Antibody Fv design against Blastocystis NDUFA2

The target was Blastocystis NDUFA2, an accessory subunit of respiratory complex I. The site comprised its N-terminus and first helix, parts of other helices, and a loop near the C-terminus. All structures and binding effects described here were computed, not measured.

Target sequence: MAWRYKLGKCLQEVRFLYCESSAGSKGVRDFIEKQYYSLKAMNPILPIIVRECDGTRAKVLARYDYNNMRELDLEDMTDKEVENCMKRLVEIGEVMPKCPTAIPRPESVV

Starting Fv: VH: QVQLVQSGAEVKKPGASVKVSCKASGYTFTDYPIVWVRQAPGQGLEWMGDLIIINGYAFYSENFKGRVTMTRDTSTSTVYMELSSLRSEDTAVYYCARLHSEIIVLDHWGQGTLVTVSS VL: DIQMTQSPSSLSASVGDRVTITCQASQDVGYDLSWYQQKPGKAPKLLIYYTSRLADGVPSRFSGSGSGQDYTLTISSLQPEDFATYYCLQDYDEDRTFGQGTKLEIK

Co-folded model of the target and the binder:
Amino acid sequence: MAWRYKLGKCLQEVRFLYCESSAGSKGVRDFIEKQYYSLKAMNPILPIIVRECDGTRAKVLARYDYNNMRELDLEDMTDKEVENCMKRLVEIGEVMPKCPTAIPRPESVV
Amino acid sequence: QVQLVQSGAEVKKPGASVKVSCKASGYTFTDYPIVWVRQAPGQGLEWMGDLIIINGYAFYSENFKGRVTMTRDTSTSTVYMELSSLRSEDTAVYYCARLHSEIIVLDHWGQGTLVTVSS
Amino acid sequence: DIQMTQSPSSLSASVGDRVTITCQASQDVGYDLSWYQQKPGKAPKLLIYYTSRLADGVPSRFSGSGSGQDYTLTISSLQPEDFATYYCLQDYDEDRTFGQGTKLEIK
């Protein structure tokens, strides 16, 4: 639950790229179908851009503060694996400056 | 100053419905989601769902299988949780809690509403 | 679904003791772990969020630590008002799951 509310706190933009028909994009299509509207409802200001492109590999691009970008390959993932990638994008943002939910970096444990 | 004041205890028969209210004060009502949690006698806490106040969108726990409906009235700063097709195992204290919009945790809780389902 | 298992289920301790309560997740929950205190007949109260951060007004004798699947709530010097049941909460996945609780009794 929490990562869904944090998405717009730590990210400035999310962009999904995928193929409308390929087997490799099925997980991204399923994730968007199941979770797009709920993510928009929880993050009404956050741009969540969905682009269908024939022949493209499935991917997600996150934009952070200072135009820092991260790209994750989503090809052949399930919708649950895509969700885990979204959690990872939130975790990356949580160690960046100006994230209101900022936390210690995971490797900084004693 | 943040307060969540819930409606009084209810006694219901199996198969009936109950609607619990939660009136918020001391903050900007639409800025914070409301979460419902219940606690059966002598048991732990169970999450029921989240209601996003600004747009009325609700997330429900699968455990309630479409028996729960969460609504709000922004003119009265009041949230409602309705549970239908009541069973004896629905006997519990029902809590509303505010979800802090910045740190995403349950920071203020209502006093609880006992709902008793007796056969 | 993520399962949360607290240990011990109950314990008794004396005023001034150091008390440790653990919470184990069935899978990695990252930093999305919070702790709540509930006194008899009362609503839960937030103690710790993001694994280790104290909520406003919570005494500094409370601390939290952990990562991955193993989390700890510590009370460094137990006070009489700390008699309560303690719950961990994960909200990492699509659900919110509480631990079953740990009842702390003061001798």

Numbering is sequential along each chain. Binder residues are labelled heavy or light, and unlabelled residues are the target's. Each mutant was made from and compared with the incumbent, the best design so far, initially the starting Fv.

Heavy Pro33Trp/light Arg53Val replaced a proline resting on target Tyr5 and an arginine hydrogen-bonded to the Ala102 backbone. The predicted interaction was greatly weakened. No reliable pose emerged; the indole may have crowded Tyr5, though the lost hydrogen bond could also have mattered.

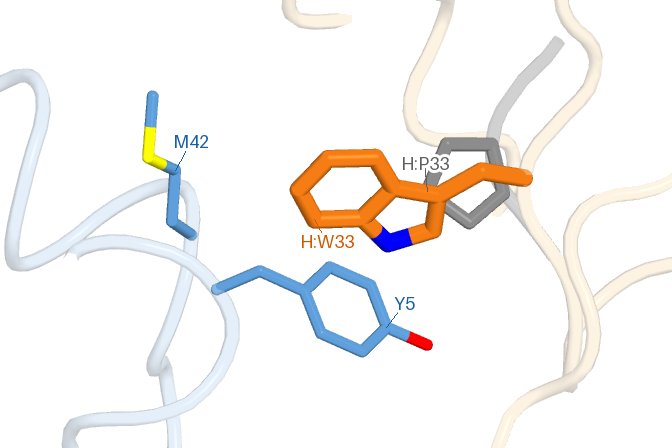
Heavy Pro33Trp near Tyr5 and Met42, with the old side chain gray, the new one orange and target residues blue. Throughout, dashed lines are the polar contacts of just the one model drawn; a bond that most other predictions lack is treated as absent in the text.

Heavy Pro33Val/light Tyr31Glu/light Thr51Ile changed the same proline, a tyrosine lying against Ile103, and a threonine with no stable target contact. This mutant was predicted to bind tighter and became the incumbent. Heavy Val33 still met Tyr5, while neither new light residue held a contact. A compact hydrophobic group plausibly suited the ring, but the contacts did not explain the gain.

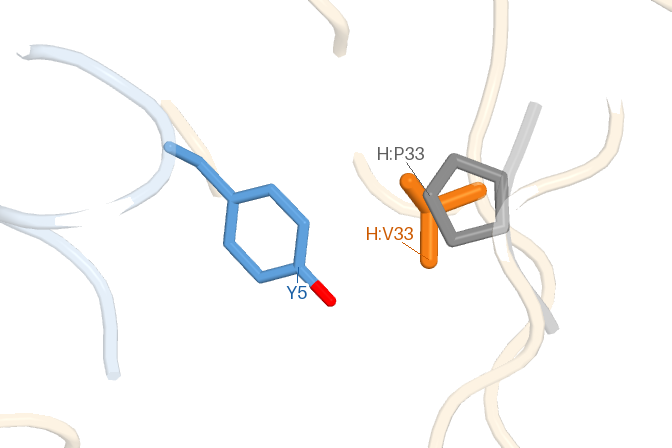
Heavy Pro33Val beside Tyr5.

Heavy Asp50Phe/heavy Leu99Asn altered two partners of Tyr5: the aspartate hydrogen-bonded to it and the leucine packed against it. The result was a far looser predicted binder, with no dependable pose. Putting a nonpolar ring at the hydrogen bond and an amide at the hydrophobic contact probably mismatched both.

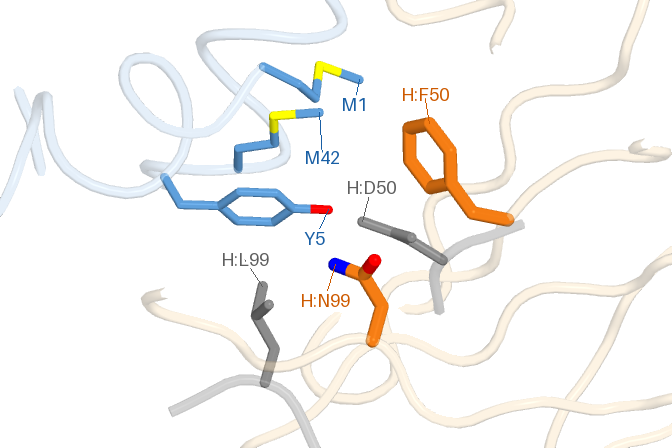
Heavy Asp50Phe/heavy Leu99Asn with Met1, Tyr5 and Met42.

Heavy Ile104Phe/light Arg96Leu exchanged an isoleucine touching Ala2, Tyr5 and Lys6 and an arginine lying against Met1. The modelled interaction was much weakened, and the complex could not be placed with confidence. The ring may have been too bulky against the first helix, or the arginine may have been needed near the N-terminus.

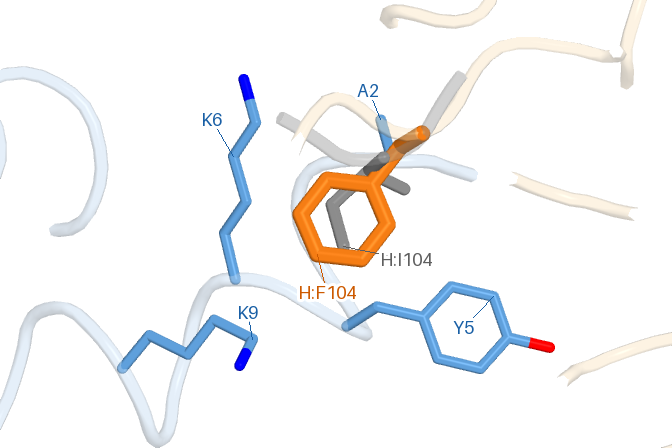
Heavy Ile104Phe with Ala2, Tyr5, Lys6 and Lys9.

Heavy Ile52Val/heavy Leu106Ile shortened a side chain contacting Tyr5, Ala41 and Met42 and changed one with no lasting target contact. Against the incumbent, the mutant was predicted to bind tighter, and it took over. Heavy Val52 only grazed Tyr5 and Ala41, and heavy Ile106 stayed off the target. Relief of crowding or better loop support might explain a gain that came with less contact.

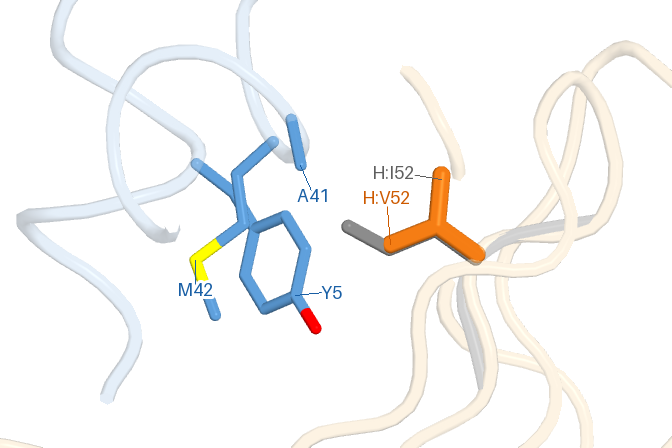
Heavy Ile52Val with Tyr5, Ala41 and Met42, the old binder overlaid on the new pose.

Heavy Asp50Ser/light Arg96Ala trimmed the aspartate bonded to Tyr5 and the arginine against Met1. This gave a much looser binder in the prediction. The serine kept the hydrogen bond but not the packing, the alanine lost Met1, and heavy Ile104 left Lys6. Despite a new salt bridge from light Glu94 to Arg4, the smaller residues probably left the site underfilled.

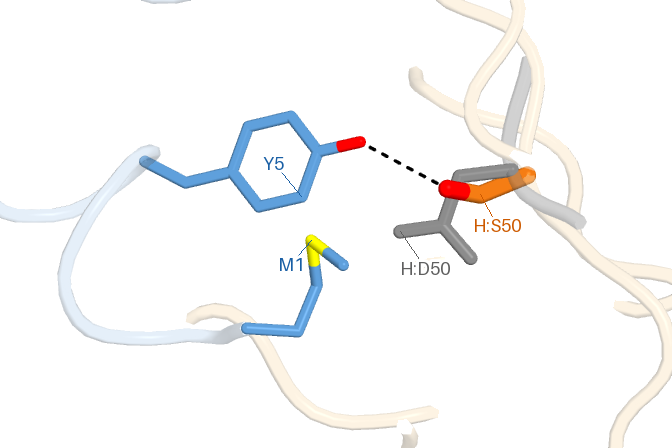
Heavy Asp50Ser with Met1 and Tyr5.

Heavy Leu99Trp/light Tyr50Gln replaced the leucine on Tyr5 and a tyrosine resting on Lys6. The computed interaction was greatly weakened. The tryptophan reached Met1, Ala2 and Tyr5, while the glutamine held no contact. The pose shifted, breaking the hydrogen bonds from heavy Asp50 to Tyr5 and heavy Asn55 to the Ala41 backbone, which suggested that the indole had displaced the target.

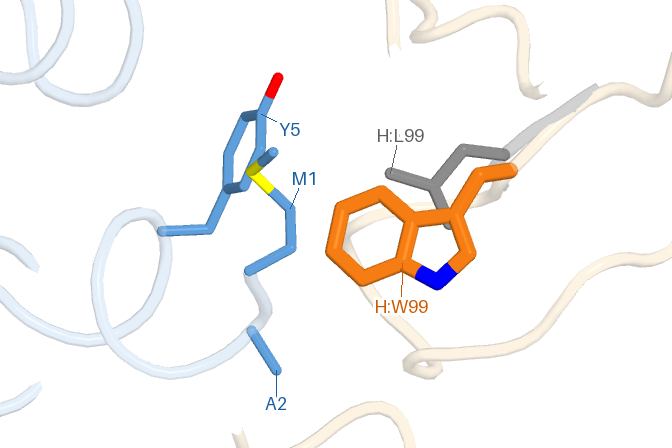
Heavy Leu99Trp with Met1, Ala2 and Tyr5, the old binder overlaid on the new pose.

In heavy Ile103Thr/light Asp91Leu/light Asp95Asn, the isoleucine had brushed Lys6 and Thr101, and light Asp95 had brushed Met1. Light Asp91 had hydrogen-bonded to Met1 and Ala2 through its backbone, and to Ala2 through its side chain too. The mutant was predicted to bind far more weakly, and no trustworthy pose was found. The likeliest cause was losing that carboxylate, which suited the exposed backbone amides at the start of a helix.

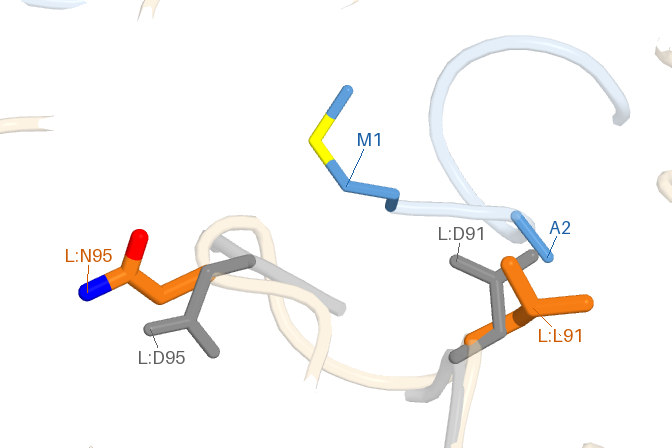
Light Asp91Leu/light Asp95Asn with Met1 and Ala2, the mutant overlaid on the earlier pose.

Heavy Val33Arg/heavy Phe59Met changed the valine on Tyr5 and a phenylalanine against Ser38 and Met42. The outcome was a looser predicted binder. The arginine kept Tyr5 and hydrogen-bonded to the Met42 backbone, the methionine met Met1, Tyr5 and Met42, and light Asp93 gained salt bridges to Lys80 and Lys87 while nearing Glu83. Burying a charge or giving up a rigid ring may have outweighed these additions.

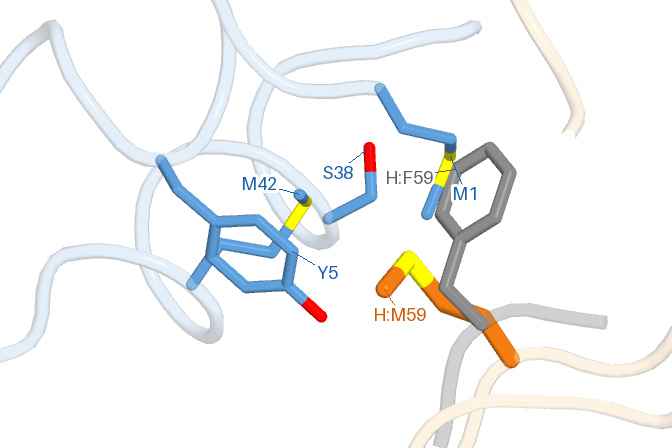
Heavy Phe59Met with Met1, Tyr5, Ser38 and Met42.

Heavy Glu102Trp/light Tyr50Trp replaced a glutamate then only skimming Lys9, Pro100 and Thr101, and the tyrosine on Lys6. The predicted interaction was weakened. Heavy Trp102 lay against Lys9 and Arg105, whereas light Trp50 hardly reached Lys6. This basic patch may have preferred an acid, though the reduced Lys6 contact was another candidate.

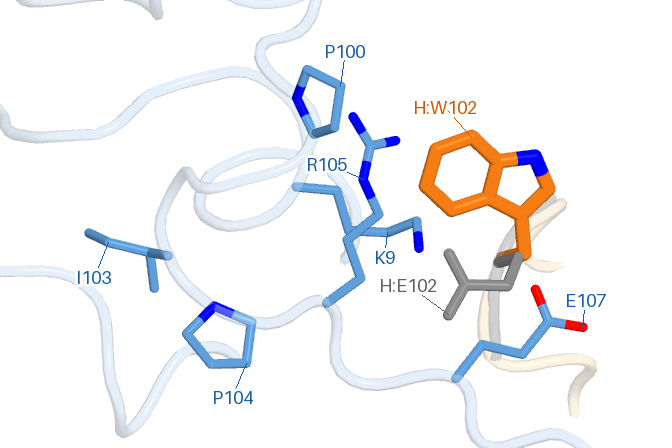
Heavy Glu102Trp with Lys9, Arg105 and neighbouring C-terminal residues.

Heavy Val52Leu/heavy Tyr57Leu changed the valine grazing Tyr5 and Ala41 and a tyrosine lying on Ser38 and Ala41. Compared with the incumbent, the mutant was expected to bind more weakly. Heavy Leu52 contacted Tyr5, Ala41 and Met42, but heavy Leu57 kept only a faint touch on Ala41. A flat ring probably covered these small helical residues better, and extra bulk at heavy 52 brought no evident benefit.

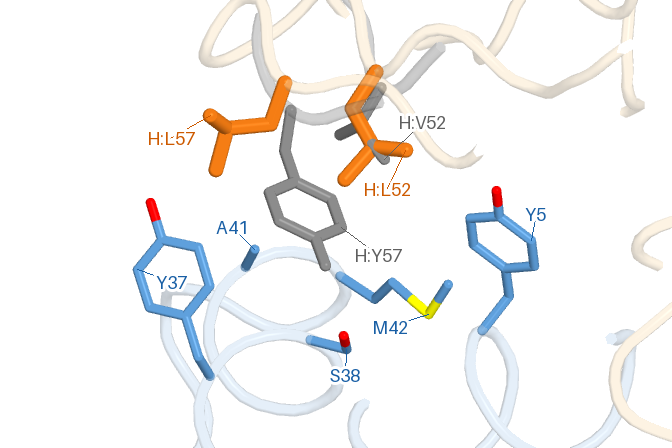
Heavy Val52Leu/heavy Tyr57Leu with Tyr5, Ser38, Ala41 and Met42.

Light Asp91Leu/light Asp93Glu altered the aspartate bonded to Met1 and Ala2 and another whose backbone bonded to Met1. The resulting binder was predicted to be far looser, with no credible pose. Both mutants carrying light Leu91 had now lost the pose, implicating that edit, although it was never tested alone.

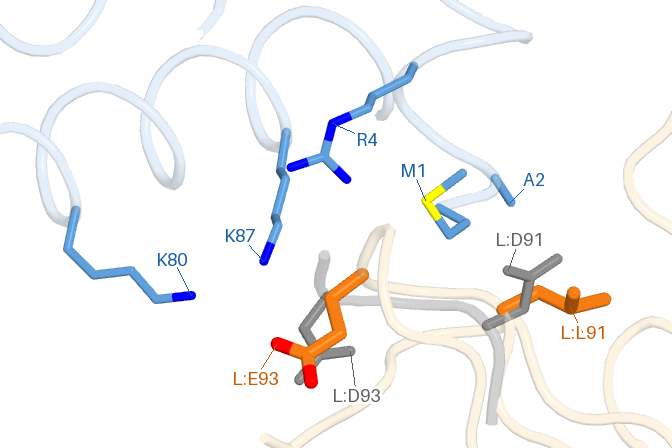
Light Asp91Leu/light Asp93Glu with Met1, Ala2 and Arg4, the mutant overlaid on the earlier pose.

Light Tyr92Asp/light Asp93Leu replaced a tyrosine against Lys87 and the aspartate backbone-bonded to Met1. The modelled interaction was roughly preserved, and the incumbent stayed. Light Asp92 formed a salt bridge with Lys87, and light Leu93 kept the backbone bond. Lys87 apparently accepted either a ring or a charge, and the main-chain bond needed no aspartate.

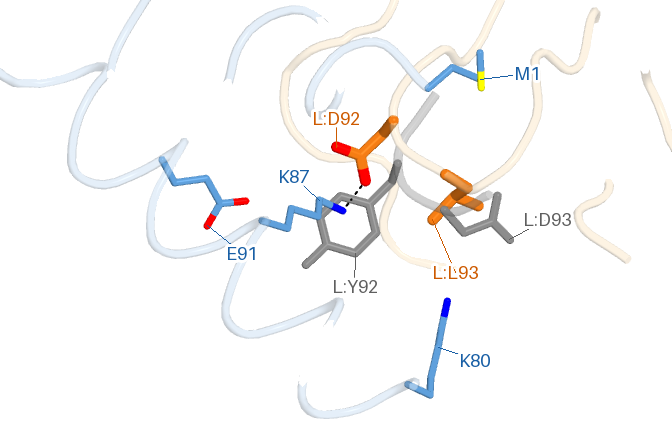
Light Tyr92Asp/light Asp93Leu with Met1, Lys80, Lys87 and Glu91.

Heavy Leu99Phe/heavy Ser101Ala changed the leucine on Tyr5 and a serine whose backbone bonded to Lys9. This mutant was predicted to bind much more weakly. Both new residues touched Tyr5, and heavy Glu102 took over the Lys9 bond. However, light Tyr50 lost Lys6 and light Asp91 lost its side-chain hold on Ala2, so a ring at heavy 99 may again have nudged the first helix aside.

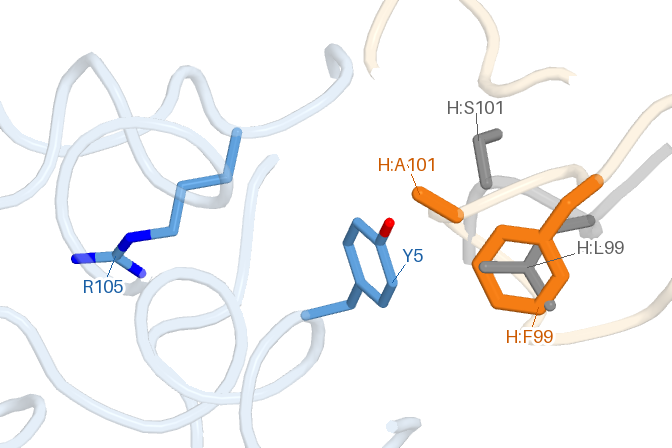
Heavy Leu99Phe/heavy Ser101Ala with Tyr5 and Arg105.

Heavy Val33Pro/light Arg96Trp restored the original proline in place of the valine on Tyr5 and replaced the arginine against Met1. It yielded a far looser predicted binder. Both contacts persisted, but the side chain of light Asp91 lost its bond to Ala2. Since the starting design had accommodated proline, the tryptophan was the likelier cause.

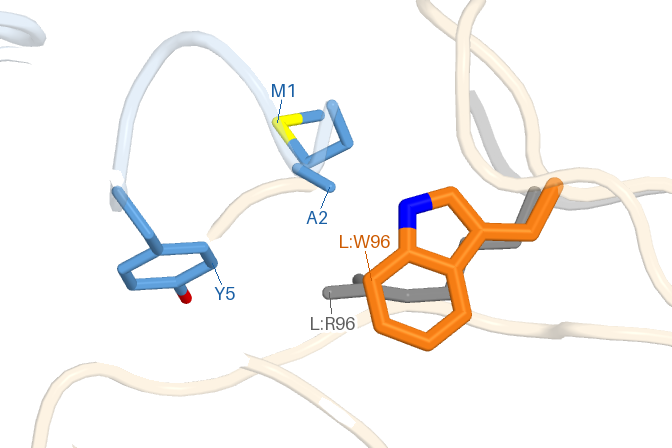
Light Arg96Trp with Met1, Ala2 and Tyr5.

Heavy Tyr57Phe/light Asp95Pro removed the hydroxyl from the ring on Ser38 and Ala41 and replaced an aspartate that brushed Met1. The predicted interaction was greatly strengthened, and the mutant became the incumbent. Heavy Phe57 extended its contacts to Tyr37 and Met42, while the proline stayed off the target. Heavy Val52 gained Met42, heavy Phe59 gained Arg4, and the light Asp91 side chain bonded to the Met1 backbone, though light Tyr50 lost Lys6 and light Asp93 its Met1 bond. The less polar ring may have seated better, and the proline may have stiffened its loop; the two were not separated.

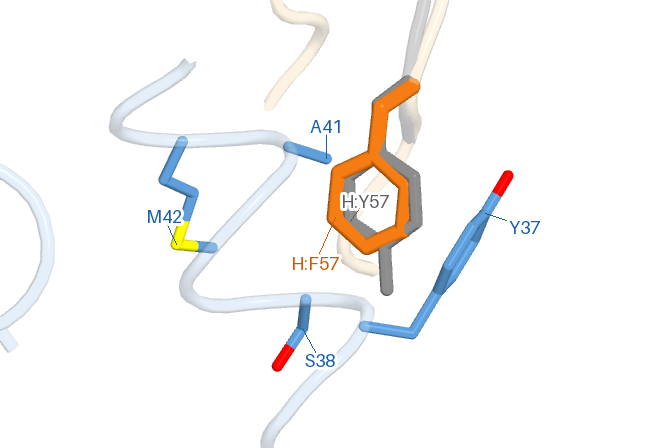
Heavy Tyr57Phe with Tyr37, Ser38, Ala41 and Met42.

That mutant was the best overall, with a confidently modelled interface and far tighter predicted binding than the start. It carried heavy Pro33Val/Ile52Val/Tyr57Phe/Leu106Ile and light Tyr31Glu/Thr51Ile/Asp95Pro.

Final Fv: VH: QVQLVQSGAEVKKPGASVKVSCKASGYTFTDYVIVWVRQAPGQGLEWMGDLVIINGFAFYSENFKGRVTMTRDTSTSTVYMELSSLRSEDTAVYYCARLHSEIIVIDHWGQGTLVTVSS VL: DIQMTQSPSSLSASVGDRVTITCQASQDVGEDLSWYQQKPGKAPKLLIYYISRLADGVPSRFSGSGSGQDYTLTISSLQPEDFATYYCLQDYDEPRTFGQGTKLEIK

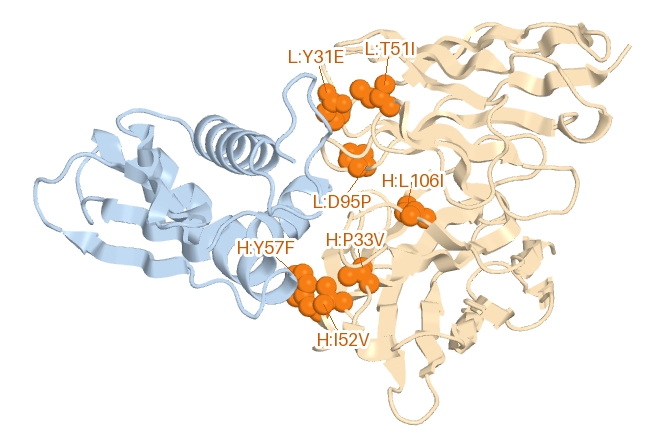
The final complex, target pale blue and binder pale orange, with side chains that differ from the start as orange spheres.

The predictions favored a close fit around Met1, Ala2 and Tyr5, with the caveat that every edit was tested in combination. Tyr5 was best served by aliphatic side chains (heavy Val33, Leu99 and Ile104) and a hydrogen bond from heavy Asp50. The N-terminus favored the carboxylate of light Asp91, with light Arg96 and heavy Trp47 against Met1. The helix from Tyr37 to Met42 suited heavy Phe57 and Phe59, a small heavy Val52, and a backbone bond from heavy Asn55. Acids met the surrounding basic residues: light Asp32 at Lys6, heavy Glu102 at Lys9, and light Asp93 and Glu94 at Lys80, Lys87 and Arg4. Light 92 and 93 tolerated change.

The predictions disfavored designs with aromatic bulk at heavy 33, 50, 99 or 104, or without heavy Asp50, light Asp91 or light Arg96. Extra contacts were no guarantee of improvement, especially when the hydrogen bonds to Tyr5 or the N-terminus were lost.